# Reading a nanobody interface, one edit at a time

## The target and its site

The target is an oxidoreductase from Eggerthellaceae, and the sequence shown may be only one domain of it. The binder is a nanobody, a single antibody domain that reaches its target mainly through three loops: CDR1, CDR2 and CDR3. Every structure and every outcome here is computed, not measured, and the predicted effects on binding may be mistaken.

Target sequence: MAKKGLMIDYLLCTGCHSCEVSCKLEKNLPTGEFGIKLAEDKPWQIDDDTWEYKWIPVPTQLCDLCEDRTAEGKVPSCVLHCCSHCMHYGEIEDLAKEMSELDRKAVLFTV

Starting binder sequence: QVQLQESGGGLVQPGGSLRLSCAASGTPESGENMGWYRQAPGKERELVASINYYGTIKYAESVEGRFTISRDNVKNTLYLQMNSLKPEDTAMYYCRDYVYLSWGQGTQVTVSS

The predicted pose of the binder on its target:
């Protein structure tokens, strides 16, 4: 009943690509199609001692929050397989509360 | 719904050991991505140790070398072996399932002479 989404604590993301691979296998996607895809912000320098560099997993138009799995009370395959526990699935309101308690940058997707 | 039940806490002298358990139930994929957190009075809850789906483990720097996280996938139980306990380890210890955003009720660990 309540709308579900995907909250990503992306500063924890290591860029391992497990989310992409597990999503392809779960949804039987062909080469070149992605249900979730890592966006890379390639390294650039803020100052002498500081660099910006990160990965953000971004759901695509092919993402349905793993409808078959979530209908069985499971979580999306990308959440299960995240190496750094950076991805969270749940009701948008609950995820927003979780996100508001972080002391770092994060993103919440509606899908 | 995922249910998490911690046990194994108690009172112990400095240098002692305790083994915490967290039994996970309610779904077939619970217990795969788990962590132990602790919260001392007047402090924020902090990560102690975590394990992911692939078995990769992380420890807080303050417990490295003294604590060991493990899991039994048959019993669907997460463990925390705590050795060389110090008074600063005194806290309520919680287990967390990262996949289902679930917390246990906690088990108290008190280290005092």
């Amino acid at each position: 009943m309540a709308k579900k989404g995907l909250m990503i604590d992306y500063l924890l993301c290591t860029g391992c690509h497990s989310c992409e691979v597990s999503c392809k296998l779960e949804k039987n996607l062909p080469t070149g199609e992605f249900g979730i895809k890592l966006a890379e912000d390639k390294p650039w320098q803020i100052d002498d001692d500081t660099w910006e560099y990160k990965w953000i997993p971004v759901p695509t138009q092919l993402c349905d929050l793993c409808e078959d799995r979530t209908a069985e009370g499971k979580v999306p395959s990308c959440v299960l397989h995240c190496c750094s526990h950076c991805m969270h699935y749940g009701e948008i309101e609950d995820l927003a509360k979780e996100m508001s308690e972080l002391d770092r940058k994060a993103v919440l997707f509606t899908v | 719904q995922v249910q998490l039940q911690e046990s194994g806490g108690g009172l112990v002298q400095p240098g002692g050991s305790l083994r915490l358990s967290c039994a996970a139930s309610g779904t077939p994929e619970s217990g795969e991505n788990m962590g132990w957190y602790r919260q001392a009075p007047g402090k924020e809850r902090e990560l102690v140790a975590s394990i992911n789906y692939y078995g990769t483990i992380k420890y807080a720097e303050s417990v490295e070398g003294r604590f060991t996280i493990s899991r039994d996938n048959v019993k669907n139980t997460l463990y925390l072996q705590m050795n060389s306990l110090k008074p600063e380890d005194t806290a309520m210890y919680y287990c967390r399932d990262y996949v289902y955003l679930s917390w246990g009720q906690g088990t108290q660990v008190t280290v005092s002479s």

Residues are counted straight along each chain, not by an antibody numbering scheme.

The site on the target mixes several chemistries. Helices supply Arg69, Glu72, Val79, Leu80, His81, Asp94, Leu95 and Glu98. Loops supply Gly73, Lys74, Val75, Cys82, Cys83, His85 and Asp103, and strands add His88, Tyr89 and Gly90. So a binder meets greasy patches, histidines, and charges of both signs.

In the starting model, CDR1 covers Lys74, Leu80 and His85, CDR2 lies over Leu80 to His85, and CDR3 reaches from Val75 across to Glu98. Each mutant below carries one edit on the best design so far, the running best. An edit is kept only if the mutant is predicted to do better.

## CDR2 and Tyr98, around His85

Predict the direction in which N52D shifts affinity for the target.

Downward; affinity is predicted to drop, and the running best stays as it is. Asn52 in CDR2 uses its side chain to hydrogen-bond the backbone of the target's Cys83, and it also rests against Cys83 and His85. Asp52 keeps only marginal contact with either. Elsewhere, the binder's Asn33 loses its hydrogen bond to His85. The two side chains are close in size, so the added negative charge is the likely culprit.

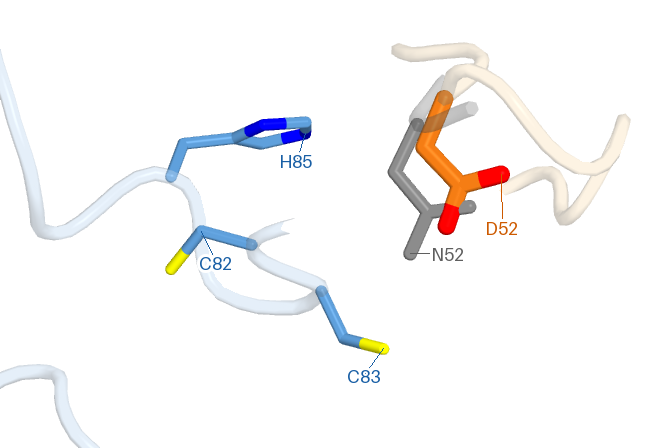
Close-up of N52D, with the old side chain in gray, the new one in orange and the target's Cys82, Cys83 and His85 in blue. These views use one predicted model apiece and draw its polar contacts as dashes; the text goes by what most predictions agree on, which may be fewer bonds.

Following Y98R, how does the binder compare with the running best in its binding to the target?

It is predicted to bind far worse, so Tyr98 stays. In the running best this CDR3 residue lays its side chain against the target's His85. With Arg98 the model no longer settles on a trustworthy pose, so there are no new contacts to interpret. A plausible reason is the loss of tyrosine's broad aromatic ring.

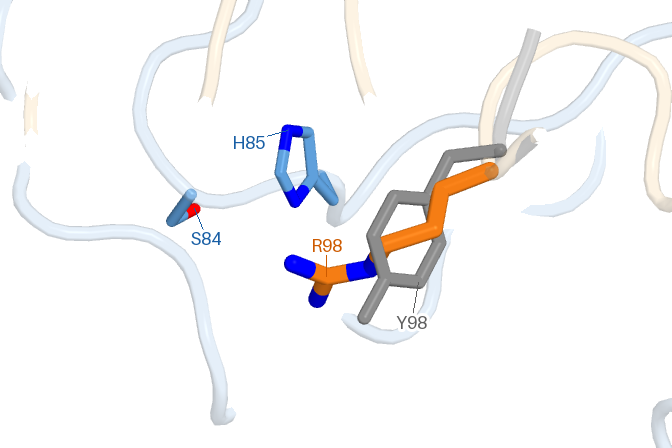
Close-up of Y98R, the mutant laid onto the earlier design's pose, with the target's Ser84 and His85.

Is Y53F an upgrade?

No, more of a sidegrade: predicted binding is about the same, and the running best keeps Tyr53. This CDR2 residue sits over the target's Leu80 and His81, and Phe53 covers the same two residues. The edit removes only a hydroxyl, which apparently matters little here, while the aromatic ring remains. The backbone of the binder's Ile51 also picks up a hydrogen bond to His85, with no clear benefit.

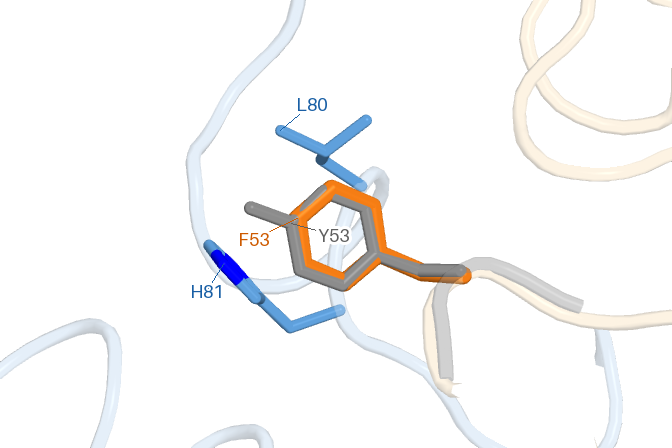
Close-up of Y53F, with the target's Leu80 and His81.

Evaluate Y98G: better binder, worse binder, or equivalent?

Worse binder, by a wide margin in the prediction; the running best is unchanged. Glycine has no side chain to set against the target's His85, where Tyr98 makes its contact. As with arginine at this position, the modelled complex becomes unreliable. Losing the ring altogether is the simplest explanation.

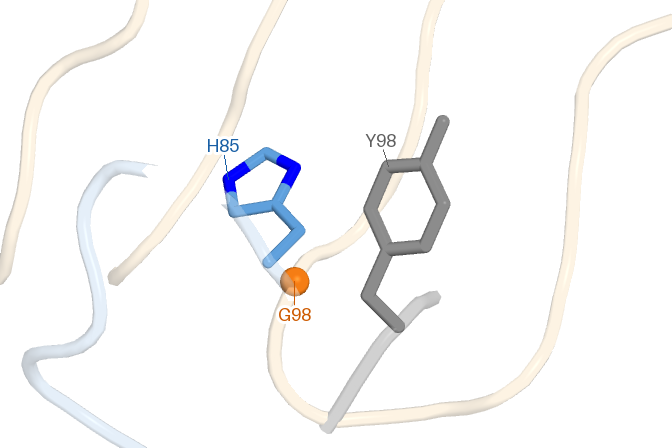
Close-up of Y98G, with the target's His85.

## From CDR1 through CDR3 to CDR2

Would the N33S variant bind the target less well than the running best?

Yes, less well, according to the prediction, so Asn33 is retained. This CDR1 residue does two jobs with its side chain: it hydrogen-bonds the backbone of the target's Leu80, and it both hydrogen-bonds and rests against His85. Ser33 keeps the hydrogen bond to His85 but loses the rest. Serine is polar too, but smaller, and probably cannot cover both partners.

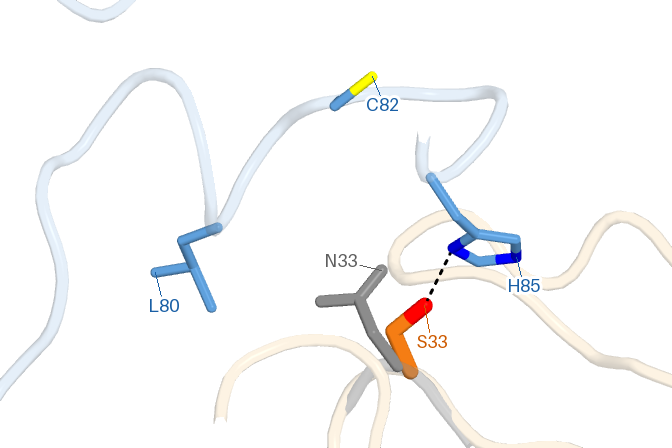
Close-up of N33S, with the target's Leu80, Cys82 and His85.

Predict the direction in which R96N shifts affinity for the target.

Downward, and steeply; the model expects a large loss of affinity, and the running best still has Arg96. This CDR3 residue forms a salt bridge with the target's Glu98. Asparagine is polar but uncharged, so it cannot replace that pairing of opposite charges. The mutant's predicted pose is too uncertain to show what Asn96 does instead.

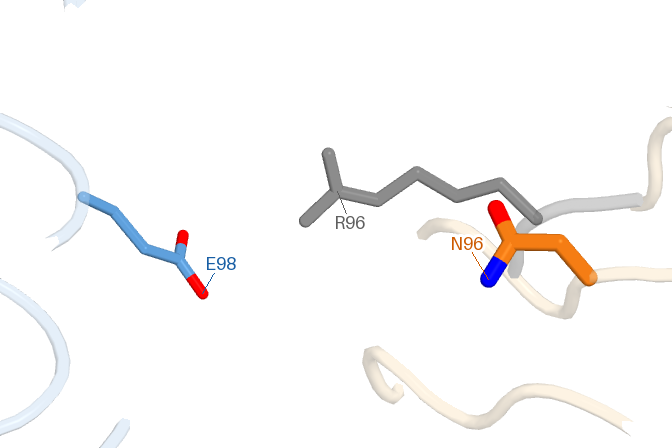
Close-up of R96N, with the target's Glu98.

Following Y100L, how does the binder compare with the running best in its binding to the target?

It is predicted to bind better, so Leu100 is carried forward into a new running best. Curiously, the edit gives up a contact. Tyr100 in CDR3 leans on the target's Val75, whereas Leu100 has no lasting contact with the target at all. Its neighbour Leu101 now reaches Glu98, but that alone does not account for the gain. The contacts leave the cause open.

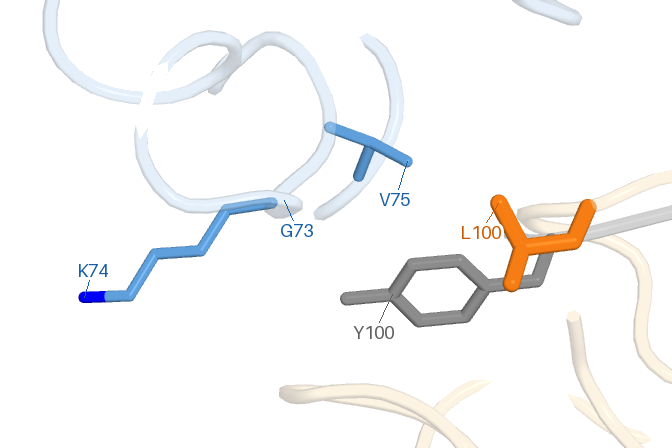
Close-up of Y100L, with the target's Gly73, Lys74 and Val75.

Is Y54T an upgrade?

No, a downgrade, and a large one in the prediction; Tyr54 stays in the running best. This CDR2 side chain lies against the target's His81 and Cys83. Threonine is much smaller and has no ring, so it probably leaves that surface poorly covered. The model offers no dependable pose for the mutant.

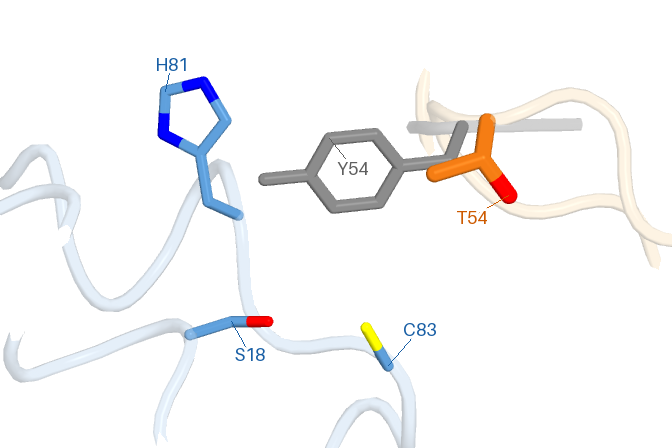
Close-up of Y54T, with the target's Ser18, His81 and Cys83.

Evaluate I51G: better binder, worse binder, or equivalent?

Worse binder, the model predicts, and Ile51 is kept. In the running best this CDR2 residue touches the target through its backbone, which hydrogen-bonds His85. Gly51 preserves that bond. What disappears lies nearby: the binder's Glu32 no longer rests on Leu80, nor Asn52 on His85. Perhaps the bulk of isoleucine helps hold its neighbours in place, an indirect role.

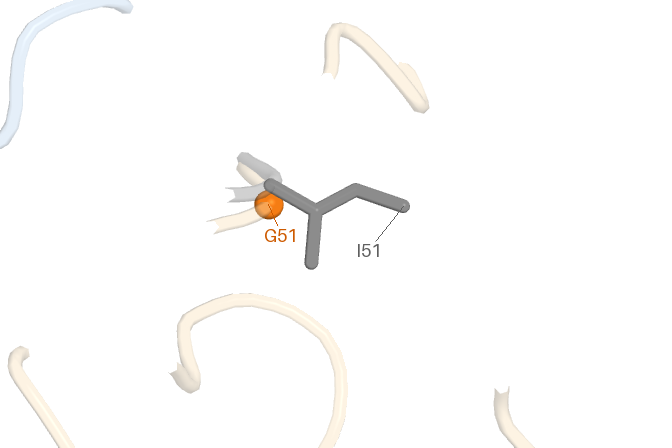
Close-up of I51G, where no target residue is close enough to be drawn.

## Where CDR1 and CDR3 meet Val75

Would the E29D variant bind the target less well than the running best?

No, it is predicted to bind better, and Asp29 joins Leu100 in the new running best. Glu29 in CDR1 forms a salt bridge with the target's Arg69 and lies against Lys74 and Leu80. Asp29 keeps all of this, and adds contact with Val75 and a hydrogen bond from its side chain to that residue's backbone. The charge is the same but the side chain is shorter, which seems to suit this spot. The binder's Glu44 also no longer sits close to the like-charged Asp103.

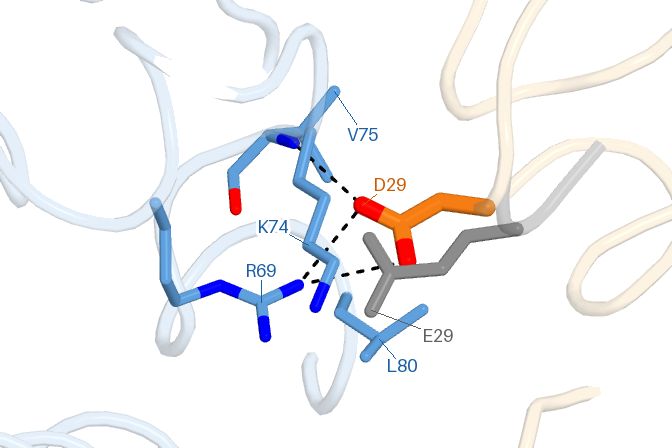
Close-up of E29D, with the target's Arg69, Lys74, Val75 and Leu80.

Predict the direction in which V99H shifts affinity for the target.

Upward; affinity is predicted to rise, and His99 is carried forward with Leu100 and Asp29. Val99 in CDR3 rests on the target's Val75, and His99 does the same. The other changes pull both ways: the binder's Leu101 gains contact with Asp94, while Asp29 gives up its packing against Val75 and Leu80. Histidine is larger and more polar than valine, but the contacts do not show why it should do better.

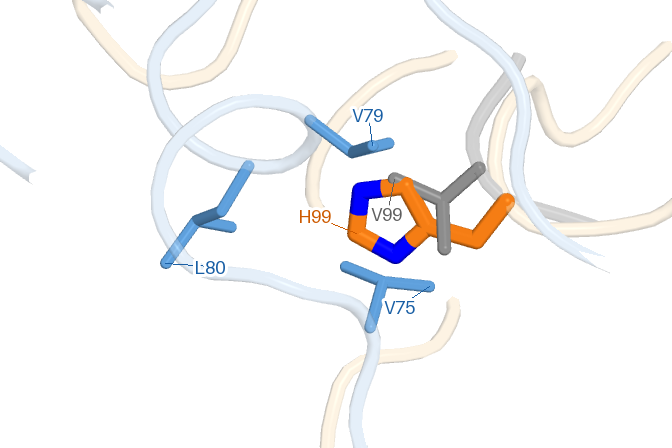
Close-up of V99H, with the target's Val75, Val79 and Leu80.

## Asn33, Tyr98 and Leu101, from Leu80 to Glu98

Following N33T, how does the binder compare with the running best in its binding to the target?

It is predicted to bind far worse, and the running best keeps Asn33. That side chain still bonds to the backbone of the target's Leu80 and to His85. Threonine, like serine, offers a hydroxyl in place of the amide, and this time the model finds no pose it can stand behind. Having a polar group is apparently not enough; the amide itself seems to matter.

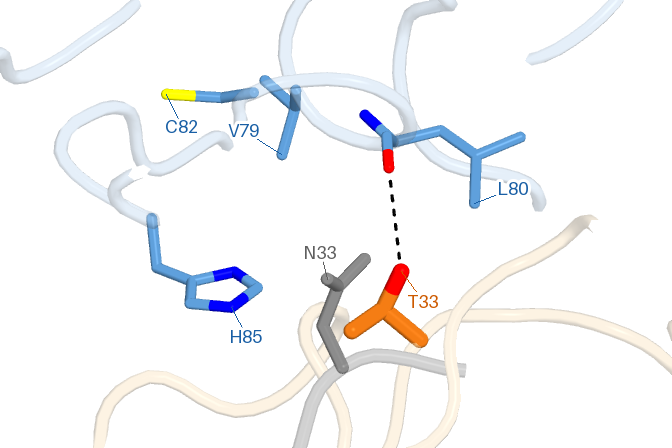
Close-up of N33T, with the target's Val79, Leu80, Cys82 and His85.

Is N33V an upgrade?

No, a downgrade, with a large predicted loss; Asn33 remains. Valine's side chain is purely greasy, so it can form neither the hydrogen bond to the backbone of the target's Leu80 nor the one to His85. That loss of polarity is the likely reason the predicted complex falls apart.

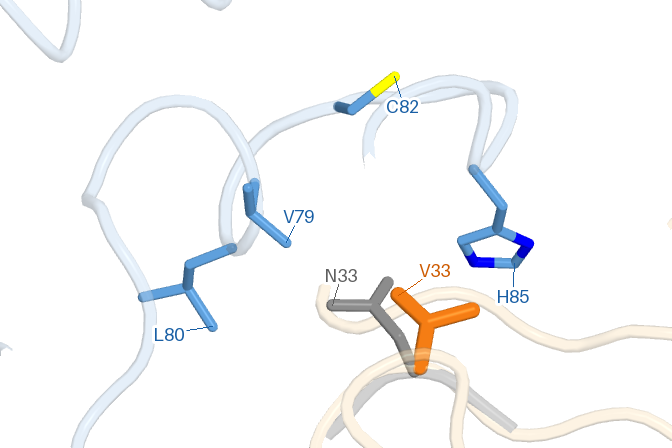
Close-up of N33V, the mutant laid onto the earlier design's pose, with the target's Val79, Leu80, Cys82 and His85.

Evaluate Y98H: better binder, worse binder, or equivalent?

Worse binder, again by a large predicted margin, so the running best holds on to Tyr98. Histidine is the closest of the replacements modelled here, since it too has an aromatic ring. Yet that ring is smaller and more polar than tyrosine's, and it does not appear to stand in for it against the target's His85. The mutant's pose cannot be trusted in detail.

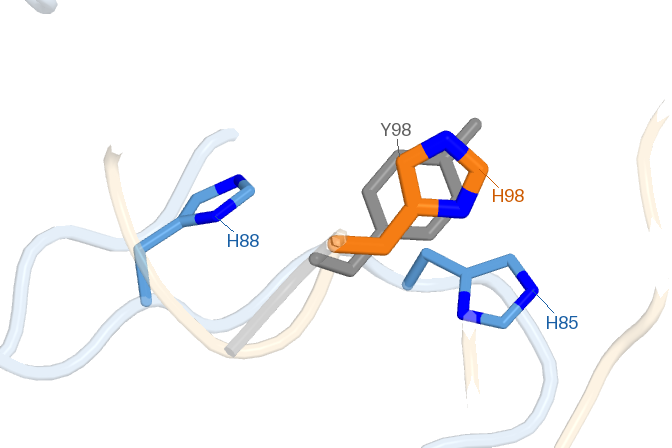
Close-up of Y98H, with the target's His85 and His88.

Would the L101Q variant bind the target less well than the running best?

Yes, far less well, by the model's estimate, and Leu101 stays. In the running best this CDR3 side chain nestles against the target's Asp94, Leu95 and Glu98. Glutamine is somewhat longer, but polar where leucine is greasy, which probably weakens the fit against Leu95. No convincing arrangement emerges for the mutant.

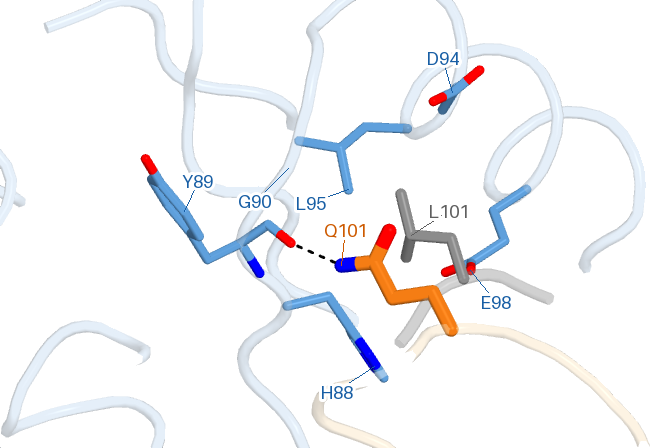
Close-up of L101Q, with the target's His88, Tyr89, Gly90, Asp94, Leu95 and Glu98.

## The CDR1 edge and the CDR2 face

Predict the direction in which T27M shifts affinity for the target.

Downward; a large drop in affinity is predicted, and Thr27 is kept. This CDR1 residue has only a glancing contact with the target's Gly73. Met27, which is larger and greasier, rests on Gly73 more firmly. By contact alone the edit looks like a gain, so the contacts do not explain the result. An added touch is no guarantee of a better prediction.

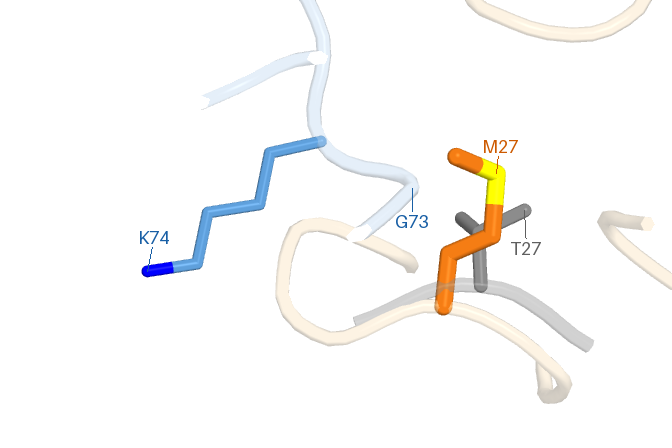
Close-up of T27M, with the target's Gly73 and Lys74.

Following Y53R, how does the binder compare with the running best in its binding to the target?

It is expected to bind far worse, so Tyr53 stays in place. Tyr53 covers the target's Leu80 and His81 with an aromatic ring. Arginine swaps that ring for a long, positively charged chain, and the pose becomes unreliable. Phenylalanine, which keeps the ring, is predicted to be roughly neutral here, so the ring is probably what counts.

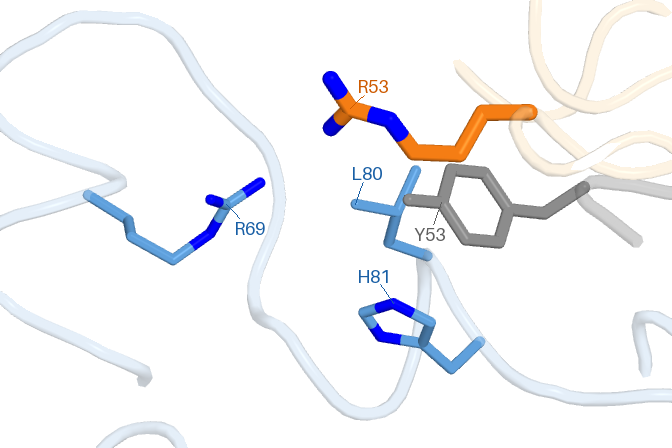
Close-up of Y53R, with the target's Arg69, Leu80 and His81.

Is N52D an upgrade, now that the running best carries Leu100, Asp29 and His99?

No, a downgrade, and this time the predicted loss is large. Asn52 remains. It still hydrogen-bonds the backbone of the target's Cys83 and rests on His85. On the starting design the same edit left a readable but weakened contact; here no firm pose survives. Both results fit the idea that a negative charge is unwelcome at this position.

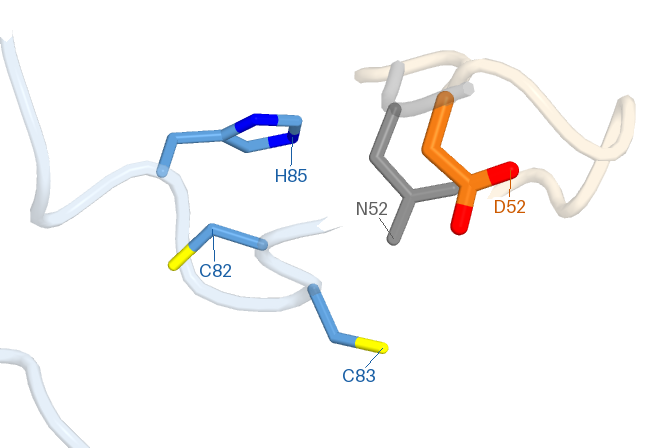
Close-up of N52D on the later design, with the target's Cys82, Cys83 and His85.

Evaluate P28K: better binder, worse binder, or equivalent?

Worse binder, by a large predicted margin, and Pro28 stays. In CDR1, Pro28 rests on the target's Gly73 and Lys74; Lys28 touches only Lys74. Some contacts appear elsewhere, including one from His99 to Val79, but the binder's Leu101 loses Asp94 and Leu95. Setting one positive charge beside another is a likely part of the problem.

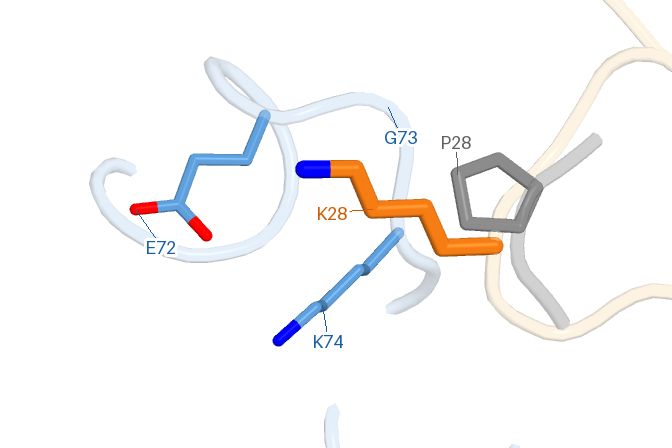
Close-up of P28K, with the target's Glu72, Gly73 and Lys74.

## The whole interface

The overall best is the running best that carries Y100L/E29D/V99H. It is predicted to bind far better than the start, through a confidently modelled interface.

Final binder sequence: QVQLQESGGGLVQPGGSLRLSCAASGTPDSGENMGWYRQAPGKERELVASINYYGTIKYAESVEGRFTISRDNVKNTLYLQMNSLKPEDTAMYYCRDYHLLSWGQGTQVTVSS

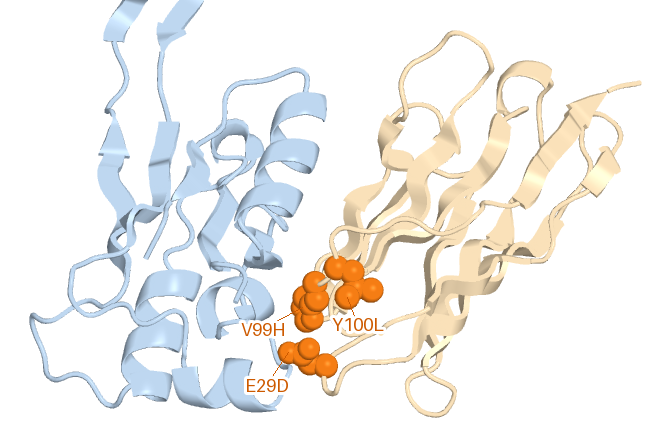
The whole final complex, target pale blue and binder pale orange, with the side chains that differ from the start shown as orange spheres.

## What this target wants from a binder

The predictions favor a mix of aromatic, polar, greasy and charged side chains, each in its own place. Around His85, they favor asparagine at 33 and 52, where an amide can hydrogen-bond the target's backbone at Leu80 and Cys83. Serine, threonine and valine all fare worse at 33, as does aspartate at 52 on both backgrounds.

Tyrosine is favored at 98, against His85, and at 54, over His81 and Cys83. At 53, over Leu80 and His81, either tyrosine or phenylalanine serves, but arginine does not.

Charges should oppose the target's own. Arginine at 96 pairs with Glu98, and an acid at 29 pairs with Arg69, with aspartate preferred to glutamate. Lysine at 28, beside Lys74, is best avoided. At 101, greasy leucine is favored over glutamine against Leu95 and its acidic neighbours.

Some preferences come without a clear reason. Leucine at 100 and histidine at 99 are predicted to help, and methionine at 27 to hurt, though their contacts do not say why. Isoleucine at 51 seems to matter without its side chain touching the target. One loose end remains in the final model: the binder's Glu44 again lies near the target's Asp103, two like charges that no edit here addresses.